The target is the photosynthetic apparatus regulatory protein RegA from Fundidesulfovibrio, possibly a single domain of it: MQQEPIELLVVDDETPVRLSLAAYLEDEGFRVRTAESAEQAISSATEHPPVLAVVDLRLPGMDGASLILELAKRLPGMKFLIHTGSTKFSLSDDLKSAGLDDSQVFFKPVLDMGDMAAKILQLVQGPTR

The starting binder is a nanobody: QVQLVETGGGSVQAGDSLTLSCAASERIDSIDSLGWYRQVPGKEREPVAALYVRTGITNYADSVEGRFTISRDNAKNTMYLRMSSLKPEDTAVYYCAAGEILRRGRSRIYWGQGTQVTVSS

Co-folded model of the target and the binder:
Amino acid sequence: MQQEPIELLVVDDETPVRLSLAAYLEDEGFRVRTAESAEQAISSATEHPPVLAVVDLRLPGMDGASLILELAKRLPGMKFLIHTGSTKFSLSDDLKSAGLDDSQVFFKPVLDMGDMAAKILQLVQGPTR
Amino acid sequence: QVQLVETGGGSVQAGDSLTLSCAASERIDSIDSLGWYRQVPGKEREPVAALYVRTGITNYADSVEGRFTISRDNAKNTMYLRMSSLKPEDTAVYYCAAGEILRRGRSRIYWGQGTQVTVSS
């Protein structure tokens, strides 16, 4: 039996951060695409829907919170993690209504990358034994 | 097991610079990531800076980017946080940390005991 890799989209406008995170997630066995803007992320996700997107809140143009809400509307069932450098951030009611909770928020810089990978697996595959 | 000890904290004025040091009991080049966190009383620790050992890539919280620099000296088994243009909101206990990625969504974090930084206006 052959299993397709879980397909992820990483959205971050800071190239070193975006590429470093993508490389780590690929090492964990994920298939990762990247986008450097919300517009690029929407185009990519609409053409080939990923299972989950890791989204930076600070993006040029449309911000990451608006991107999440737009993608959740267009692609029901898509999952999200927030990857933000803003330590003052808290989830809005709109994001909570879209299904996000505090455990899906990762503050930059992430030291515990294993925790991120574990959360992705939980959201995509459900609770593990 | 890695033990971490912070030094270099103290009281300074807004606009000053300060460098924190973190000495490790074991080689830091065998660790996947190095970092600094800070905590204001009554709040959770928040990340400040990280250095990913294999790639040398650094990453910073938005509130400190451009002002703080994380670095290391493998020969001294020490990492540093150089803080410039300090603001009163930088007042916190600063913790150094080291992360080991054990794969399959597992990791281990080692924490220092913390050092106080106080910035007066």
């Amino acid at each position: 039996m052959q299993q397709e890799p879980i397909e992820l989209l990483v959205v971050d406008d800071e190239t070193p951060v975006r590429l470093s995170l993508a490389a780590y997630l690929e090492d964990e066995g994920f298939r990762v695409r990247t986008a450097e803007s919300a517009e690029q992320a929407i185009s990519s996700a609409t053409e080939h829907p990923p299972v989950l997107a890791v989204v930076d809140l600070r993006l040029p143009g449309m911000d990451g919170a608006s991107l999440i809400l737009e993608l959740a509307k267009r692609l029901p069932g898509m999952k999200f993690l927030i990857h933000t450098g803003s330590t003052k951030f808290s989830l809005s009611d709109d994001l909570k209504s879209a299904g996000l909770d505090d455990s899906q928020v990762f503050f930059k810089p992430v030291l515990d990358m294993g925790d991120m990978a574990a959360k992705i697996l939980q959201l995509v595959q459900g609770p593990t034994r | 097991q890695v033990q971490l000890v912070e030094t270099g904290g103290g009281s300074v004025q807004a606009g000053d610079s300060l460098t924190l040091s973190c000495a490790a009991s074991e080689r830091i080049d065998s660790i996947d990531s190095l970092g600094w966190y800070r905590q204001v009383p009554g709040k959770e620790r928040e990340p400040v800076a990280a250095l990913y050992v294999r790639t040398g890539i650094t990453n910073y919280a938005d509130s400190v980017e451009g002002r703080f620099t994380i670095s290391r000296d493998n020969a001294k088994n020490t990492m540093y946080l150089r803080m410039s243009s300090l603001k009163p909101e930088d007042t916190a206990v600063y913790y150094c940390a080291a992360g080991e990625i054990l794969r399959r969504g597992r990791s281990r974090i080692y924490w220092g005991q913390g050092t106080q930084v106080t910035v007066s206006s």

Residues are numbered sequentially along each chain, without an antibody scheme. Every structure and binding effect here is computed, and nothing has been measured.

The site joins a target loop, Lys108 to Asp112, with a helix bearing Pro16, Ser20, Tyr24 and the acidic Asp27 and Glu28. The binder's Ser33, Tyr37 and Ile109 gather around Leu111 of that loop, while CDR2 and CDR3 reach the helix and framework Asp62 pairs with target Arg58. Each step mutates the parent, meaning the best design so far.

## Step 1

What follows from changing the binder's serine 33 to phenylalanine and serine 107 to isoleucine?

The pair is predicted to weaken binding greatly. In the parent, Ser33 in CDR1 hydrogen-bonds to the backbone of target Leu111, and Ser107 in CDR3 to target Asp112. Neither new side chain can form such bonds, a plausible cause, though the variant cannot be placed reliably.

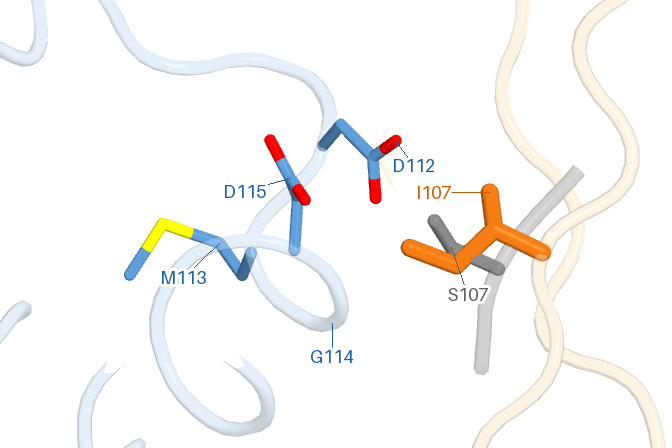
Serine 107 to isoleucine near target Asp112 and Gly114, with the old side chain gray, the new one orange and target residues blue. In every panel, a dashed line is a polar contact in that particular model; only those that persist from model to model count as bonds in the text.

## Step 2

How does serine 33 to valine fare with arginine 103 to glutamate?

The variant is inferior by the score, and its placement is uncertain. Valine lacks the hydroxyl that serine offers target Leu111. Arg103 in CDR3 only grazes target Asp27 and Glu28, but a glutamate there may be repelled by them.

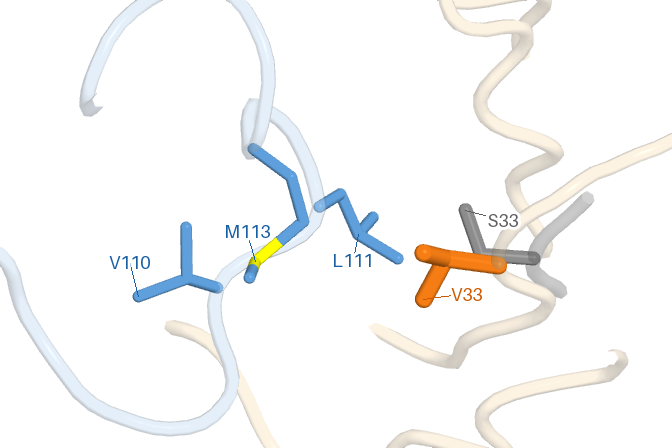
Serine 33 to valine beside target Val110, Leu111 and Met113.

## Step 3

What about arginine 54 to glutamate and isoleucine 101 to serine?

These mutations are predicted to impair binding. The parent's Arg54 in CDR2 forms a salt bridge with target Asp27, and its Ile101 in CDR3 rests against target Tyr24. No dependable complex emerges, but reversing the charge and shrinking the hydrophobic side chain could undo both contacts.

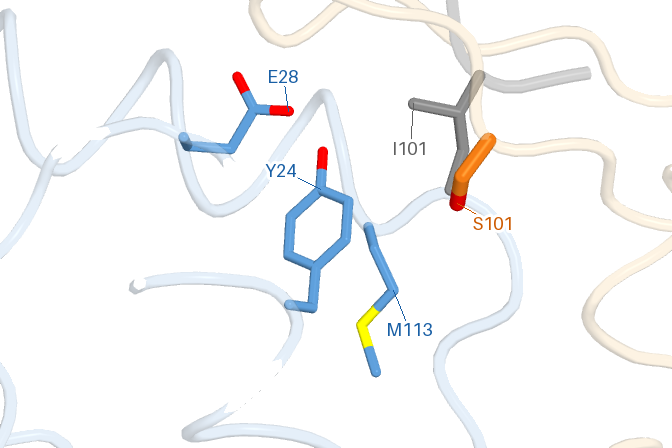
Isoleucine 101 to serine near target Tyr24, Glu28 and Met113.

## Step 4

What comes of isoleucine 101 to tyrosine with arginine 103 to glycine?

This design is far superior by the score and becomes the parent. Tyr101 keeps the contact with target Tyr24, adds one with Met113 and hydrogen-bonds to the Leu111 backbone. Binder Ser107 gains a bond to the backbone of target Gly114, while Gly103 hardly meets the target. A ring spanning helix and loop is the likely benefit, although the glycine may contribute.

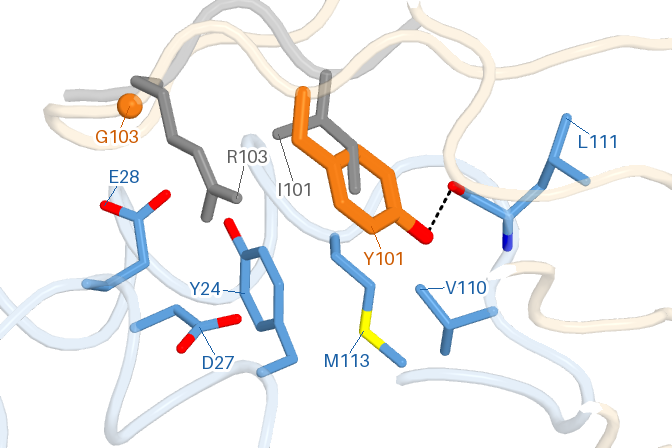
Isoleucine 101 to tyrosine and arginine 103 to glycine, with target Tyr24, Glu28, Leu111 and Met113.

## Step 5

How do tyrosine 101 to threonine and serine 107 to arginine compare with the parent?

They are predicted to impair binding severely, and no trustworthy arrangement is found. Threonine is probably too short to span target Tyr24 and Met113, and arginine may not fit where serine bonds to target Asp112 and Gly114.

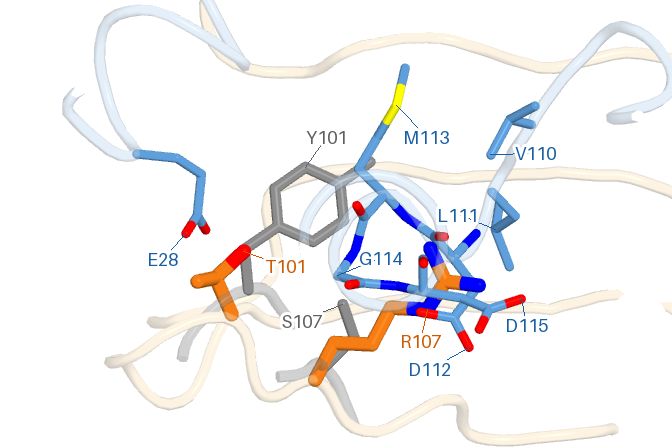
Serine 107 to arginine and tyrosine 101 to threonine, overlaid on the parent's pose near target Asp112, Met113 and Gly114.

## Step 6

What happens with tyrosine 52 to histidine and alanine 98 to histidine?

By the score, the result is far inferior. Tyr52 in CDR2 bonds to the backbone of target Val110 and lies against Met113, whereas His52 engages Ala23, Tyr24 and Asp27 on the target helix. Position 98 in CDR3 goes from brushing target Leu111 to no consistent contact. Binder Asn59, Asp62 and Gly105 also lose contacts, suggesting a shift of the whole nanobody.

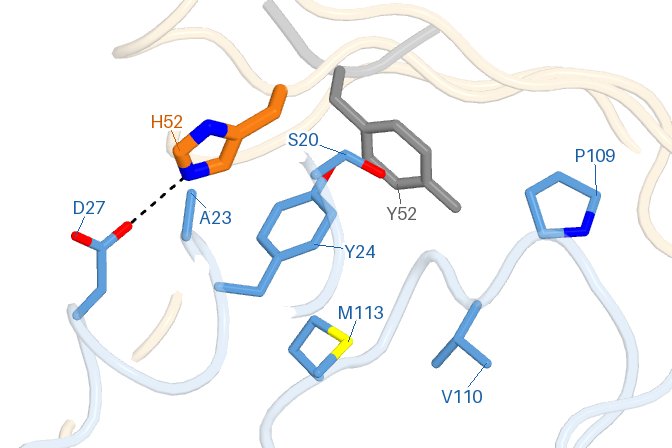
Tyrosine 52 to histidine among target Ala23, Tyr24, Asp27 and Val110.

## Step 7

What is the effect of arginine 54 to lysine and isoleucine 57 to valine?

Together they are predicted to strengthen binding, and both are carried forward. Lys54 retains the salt bridge to target Asp27, and Val57 still sits against target Pro16 and Ser20. The gains lie elsewhere: binder Thr55 now touches and hydrogen-bonds to target Ser20, and binder Asp62 bonds to the backbone of target Ser86. Smaller side chains may let CDR2 settle closer.

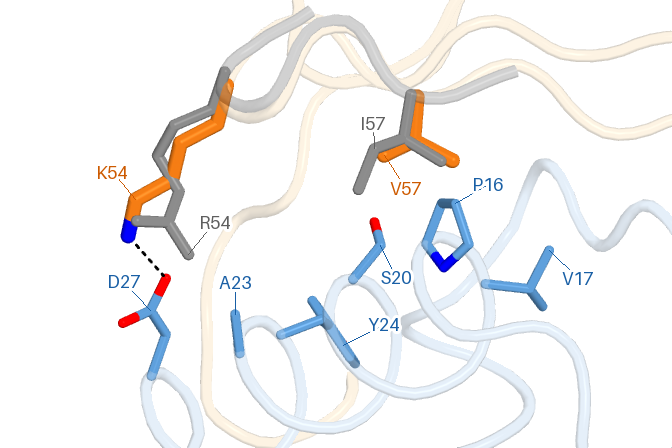
Isoleucine 57 to valine and arginine 54 to lysine along target Pro16, Ser20 and Asp27.

## Step 8

Where do threonine 55 to valine and tyrosine 101 to arginine lead?

They are predicted to weaken binding sharply. Valine lacks threonine's hydroxyl and loses the bond to target Ser20. Arg101 still meets target Tyr24 and forms salt bridges with Asp27 and Glu28, but lets go of Met113 and Leu111. The new charge pairs apparently cannot repay these losses.

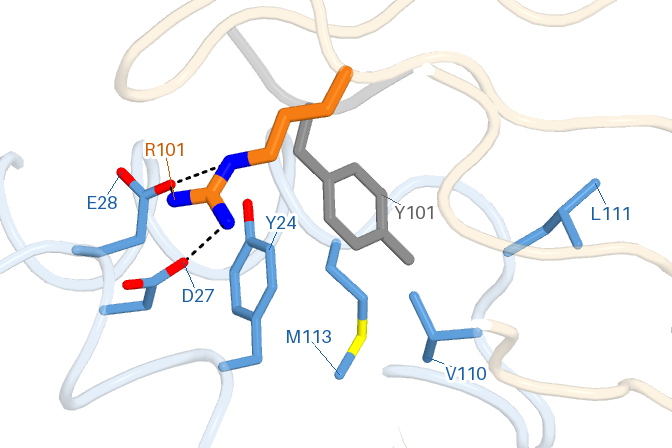
Tyrosine 101 to arginine near target Tyr24, Asp27 and Glu28.

## Step 9

What if tyrosine 52 to lysine accompanies tyrosine 101 to arginine?

This variant is far inferior by the score. Arg101 again trades the target loop for the helix acids, and Lys52 loses the bond to target Val110 while scarcely reaching Met113. Binder Ser33, Lys54 and Thr55 lose polar contacts too, so the tyrosines may help seat their neighbours.

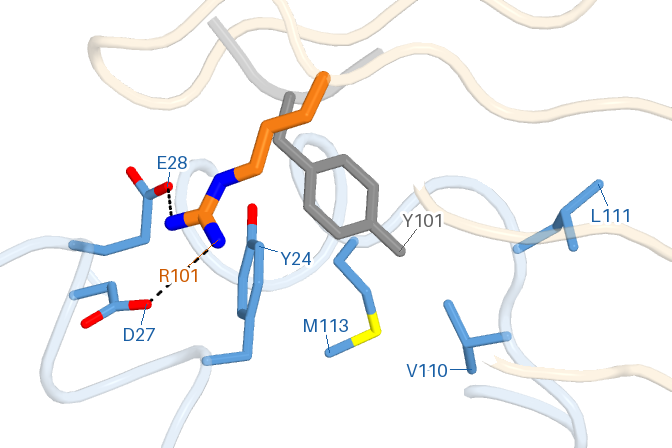
Tyrosine 101 to arginine with target Asp27, Glu28, Leu111 and Met113.

## Step 10

How does the design respond to tyrosine 52 to phenylalanine and glycine 103 to leucine?

The mutations are predicted to impair binding greatly. Phe52 stays against target Met113 but has no hydroxyl for the Val110 backbone. Leu103 leans on target Glu28, while binder Ala97 and Tyr101 lose their contacts with target Leu111. The missing hydroxyl is a likely cause, though replacing a flexible glycine could also disturb CDR3.

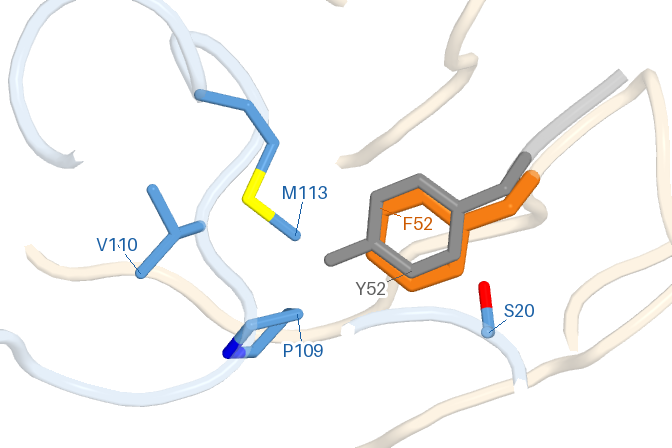
Tyrosine 52 to phenylalanine beside target Val110 and Met113.

## Step 11

What do valine 57 to aspartate and isoleucine 109 to tryptophan bring?

They make the design far inferior by the score. Both keep their old partners and even add hydrogen bonds, Asp57 to target Ser20 and Trp109 in CDR3 to target Asp112. However, framework Pro47 leaves target Lys108, and binder Asp62 loses its bonds to target Gly85 and Ser86. Tryptophan's bulk may displace the framework, and burying a charge against target Pro16 may be costly.

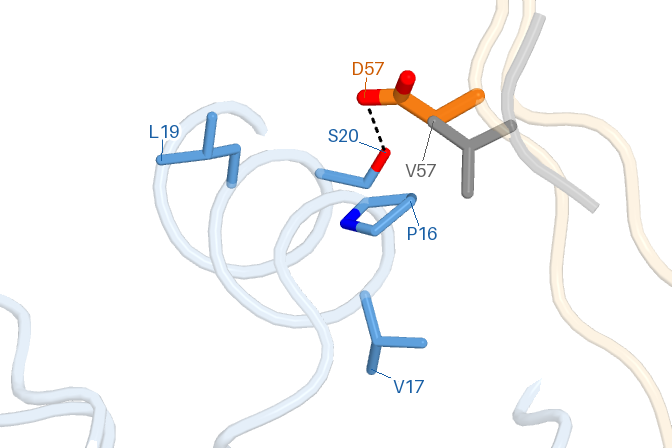
Valine 57 to aspartate beside target Pro16 and Ser20.

## Step 12

How does valine 57 to isoleucine fare alongside glycine 105 to valine?

The combination is predicted to weaken binding. Val105 in CDR3 keeps a backbone bond to target Glu28 and adds contact with Ala117, Ala118 and Leu121. Ile57 touches the same residues as valine, yet the contacts that binder Thr55 and Asp62 gained in step 7 disappear. This points toward the isoleucine, without clearing Val105.

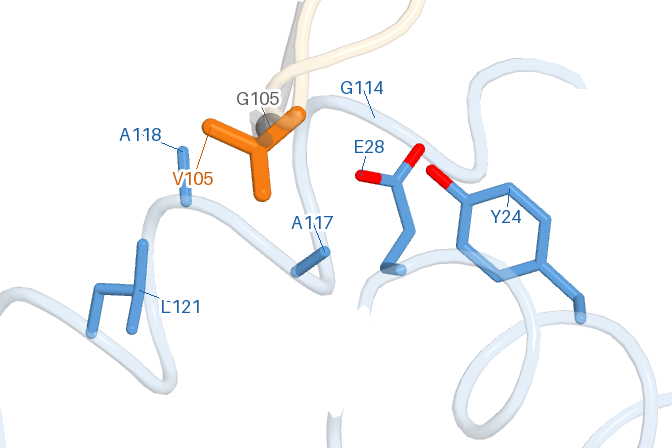
Glycine 105 to valine facing target Ala117, Ala118 and Leu121.

## Step 13

What results from alanine 97 to isoleucine and serine 107 to histidine?

These CDR3 mutations are predicted to impair binding heavily. Ile97 touches target Leu111 as alanine does, but binder Ile109 loses that contact. His107 keeps the bond to target Asp112 and presses against Gly114 instead of bonding to its backbone. Crowding along the target loop is a reasonable explanation.

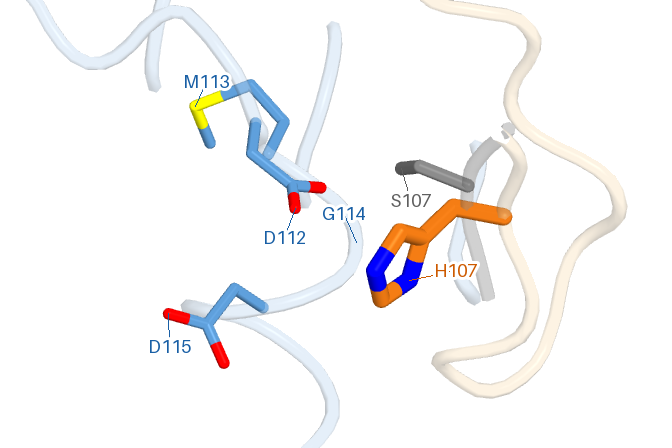
Serine 107 to histidine beside target Asp112 and Gly114.

## Step 14

What about tyrosine 52 to glycine with arginine 104 to tyrosine?

The variant is far inferior by the score and has no reliable modelled position. Glycine removes the side chain that reaches target Val110 and Met113, probably the main cost. Arg104 in CDR3 bonds to target Glu28 through its backbone, so the effect of replacing it is less clear.

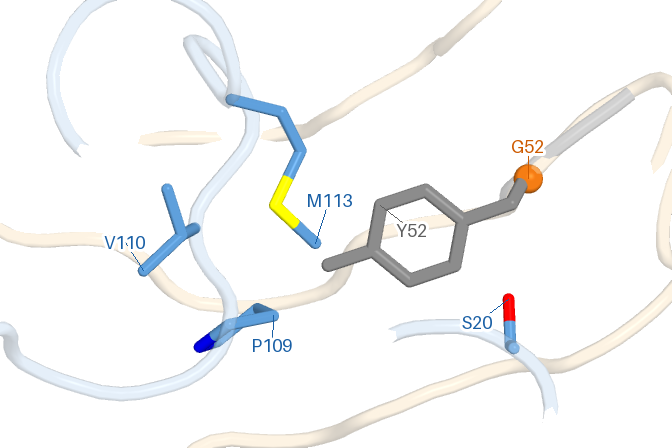
Tyrosine 52 to glycine, overlaid on the parent's pose near target Val110 and Met113.

## Step 15

What follows from glycine 105 to alanine and isoleucine 109 to leucine?

The pair is predicted to improve binding and gives a new parent. Ala105 keeps the backbone bond to target Glu28 and nestles against Ala117 and Ala118, while Leu109 preserves contact with target Leu111 and Asp112. Binder Ala97 and Tyr101 lose their contacts with Leu111, so Tyr101's hydrogen bond appears dispensable. The added methyl, leucine's shape or both may explain the gain.

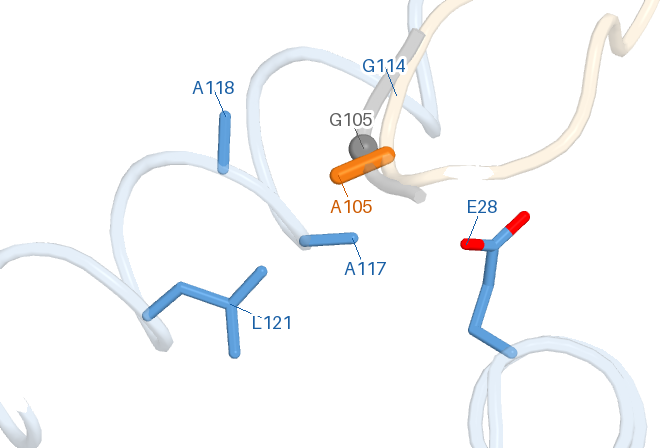
Glycine 105 to alanine near target Glu28, Ala117 and Ala118.

## Step 16

How do threonine 58 to aspartate and glycine 103 to aspartate fare?

They are inferior by the score, so the parent stays. Thr58 in CDR2 only skims target Val17, as Gly103 does target Glu28, and neither aspartate holds a contact. Binder Arg104 loses its backbone bond to Glu28, perhaps because the acidic helix repels Asp103.

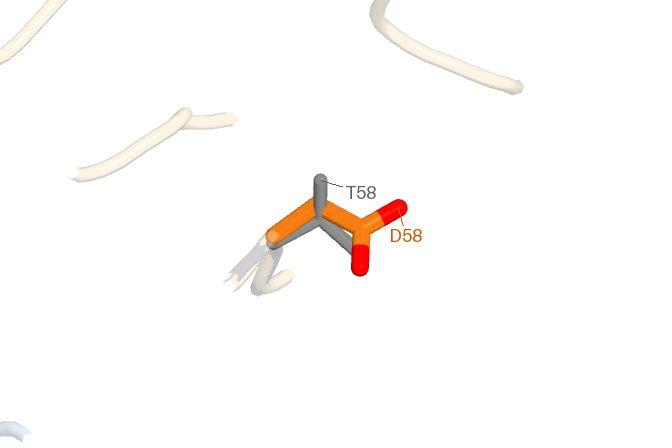
Threonine 58 to aspartate, with no target residue close enough to draw.

## What this target wants

The best design comes from step 15 and is far superior to the start by the score. It carries Lys54, Val57, Tyr101, Gly103, Ala105 and Leu109.

Its sequence is: QVQLVETGGGSVQAGDSLTLSCAASERIDSIDSLGWYRQVPGKEREPVAALYVKTGVTNYADSVEGRFTISRDNAKNTMYLRMSSLKPEDTAVYYCAAGEYLGRARSRLYWGQGTQVTVSS

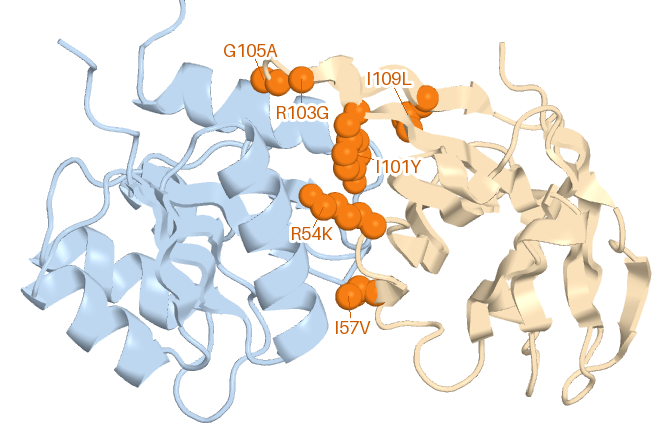
The whole final complex, with the target pale blue, the binder pale orange and side chains that differ from the start as orange spheres.

The predictions favor a binder that holds the target's loop and helix together, although paired mutations leave each residue's share an inference. Tyrosine suits binder position 52, offering a hydroxyl to the target's Val110 backbone, and position 101, spanning target Tyr24 and Met113. Small hydroxyl-bearing residues at 33, 55 and 107 supply hydrogen bonds to target Leu111, Ser20 and Gly114, respectively.

Around these, the predictions favor modest hydrophobic side chains in the binder (Val57, Ala105 and Leu109), glycine at 103 and a positive charge at 54 facing target Asp27. Framework Tyr37, Glu46, Pro47 and Asp62 also carry the interface, though no step mutates them.

The changes to avoid are replacing Tyr52 or Tyr101, adding bulk at 33, 97, 107 or 109, and placing acids near target Asp27 and Glu28. A new salt bridge or hydrogen bond is no assurance of better predicted binding when established contacts are lost along with it.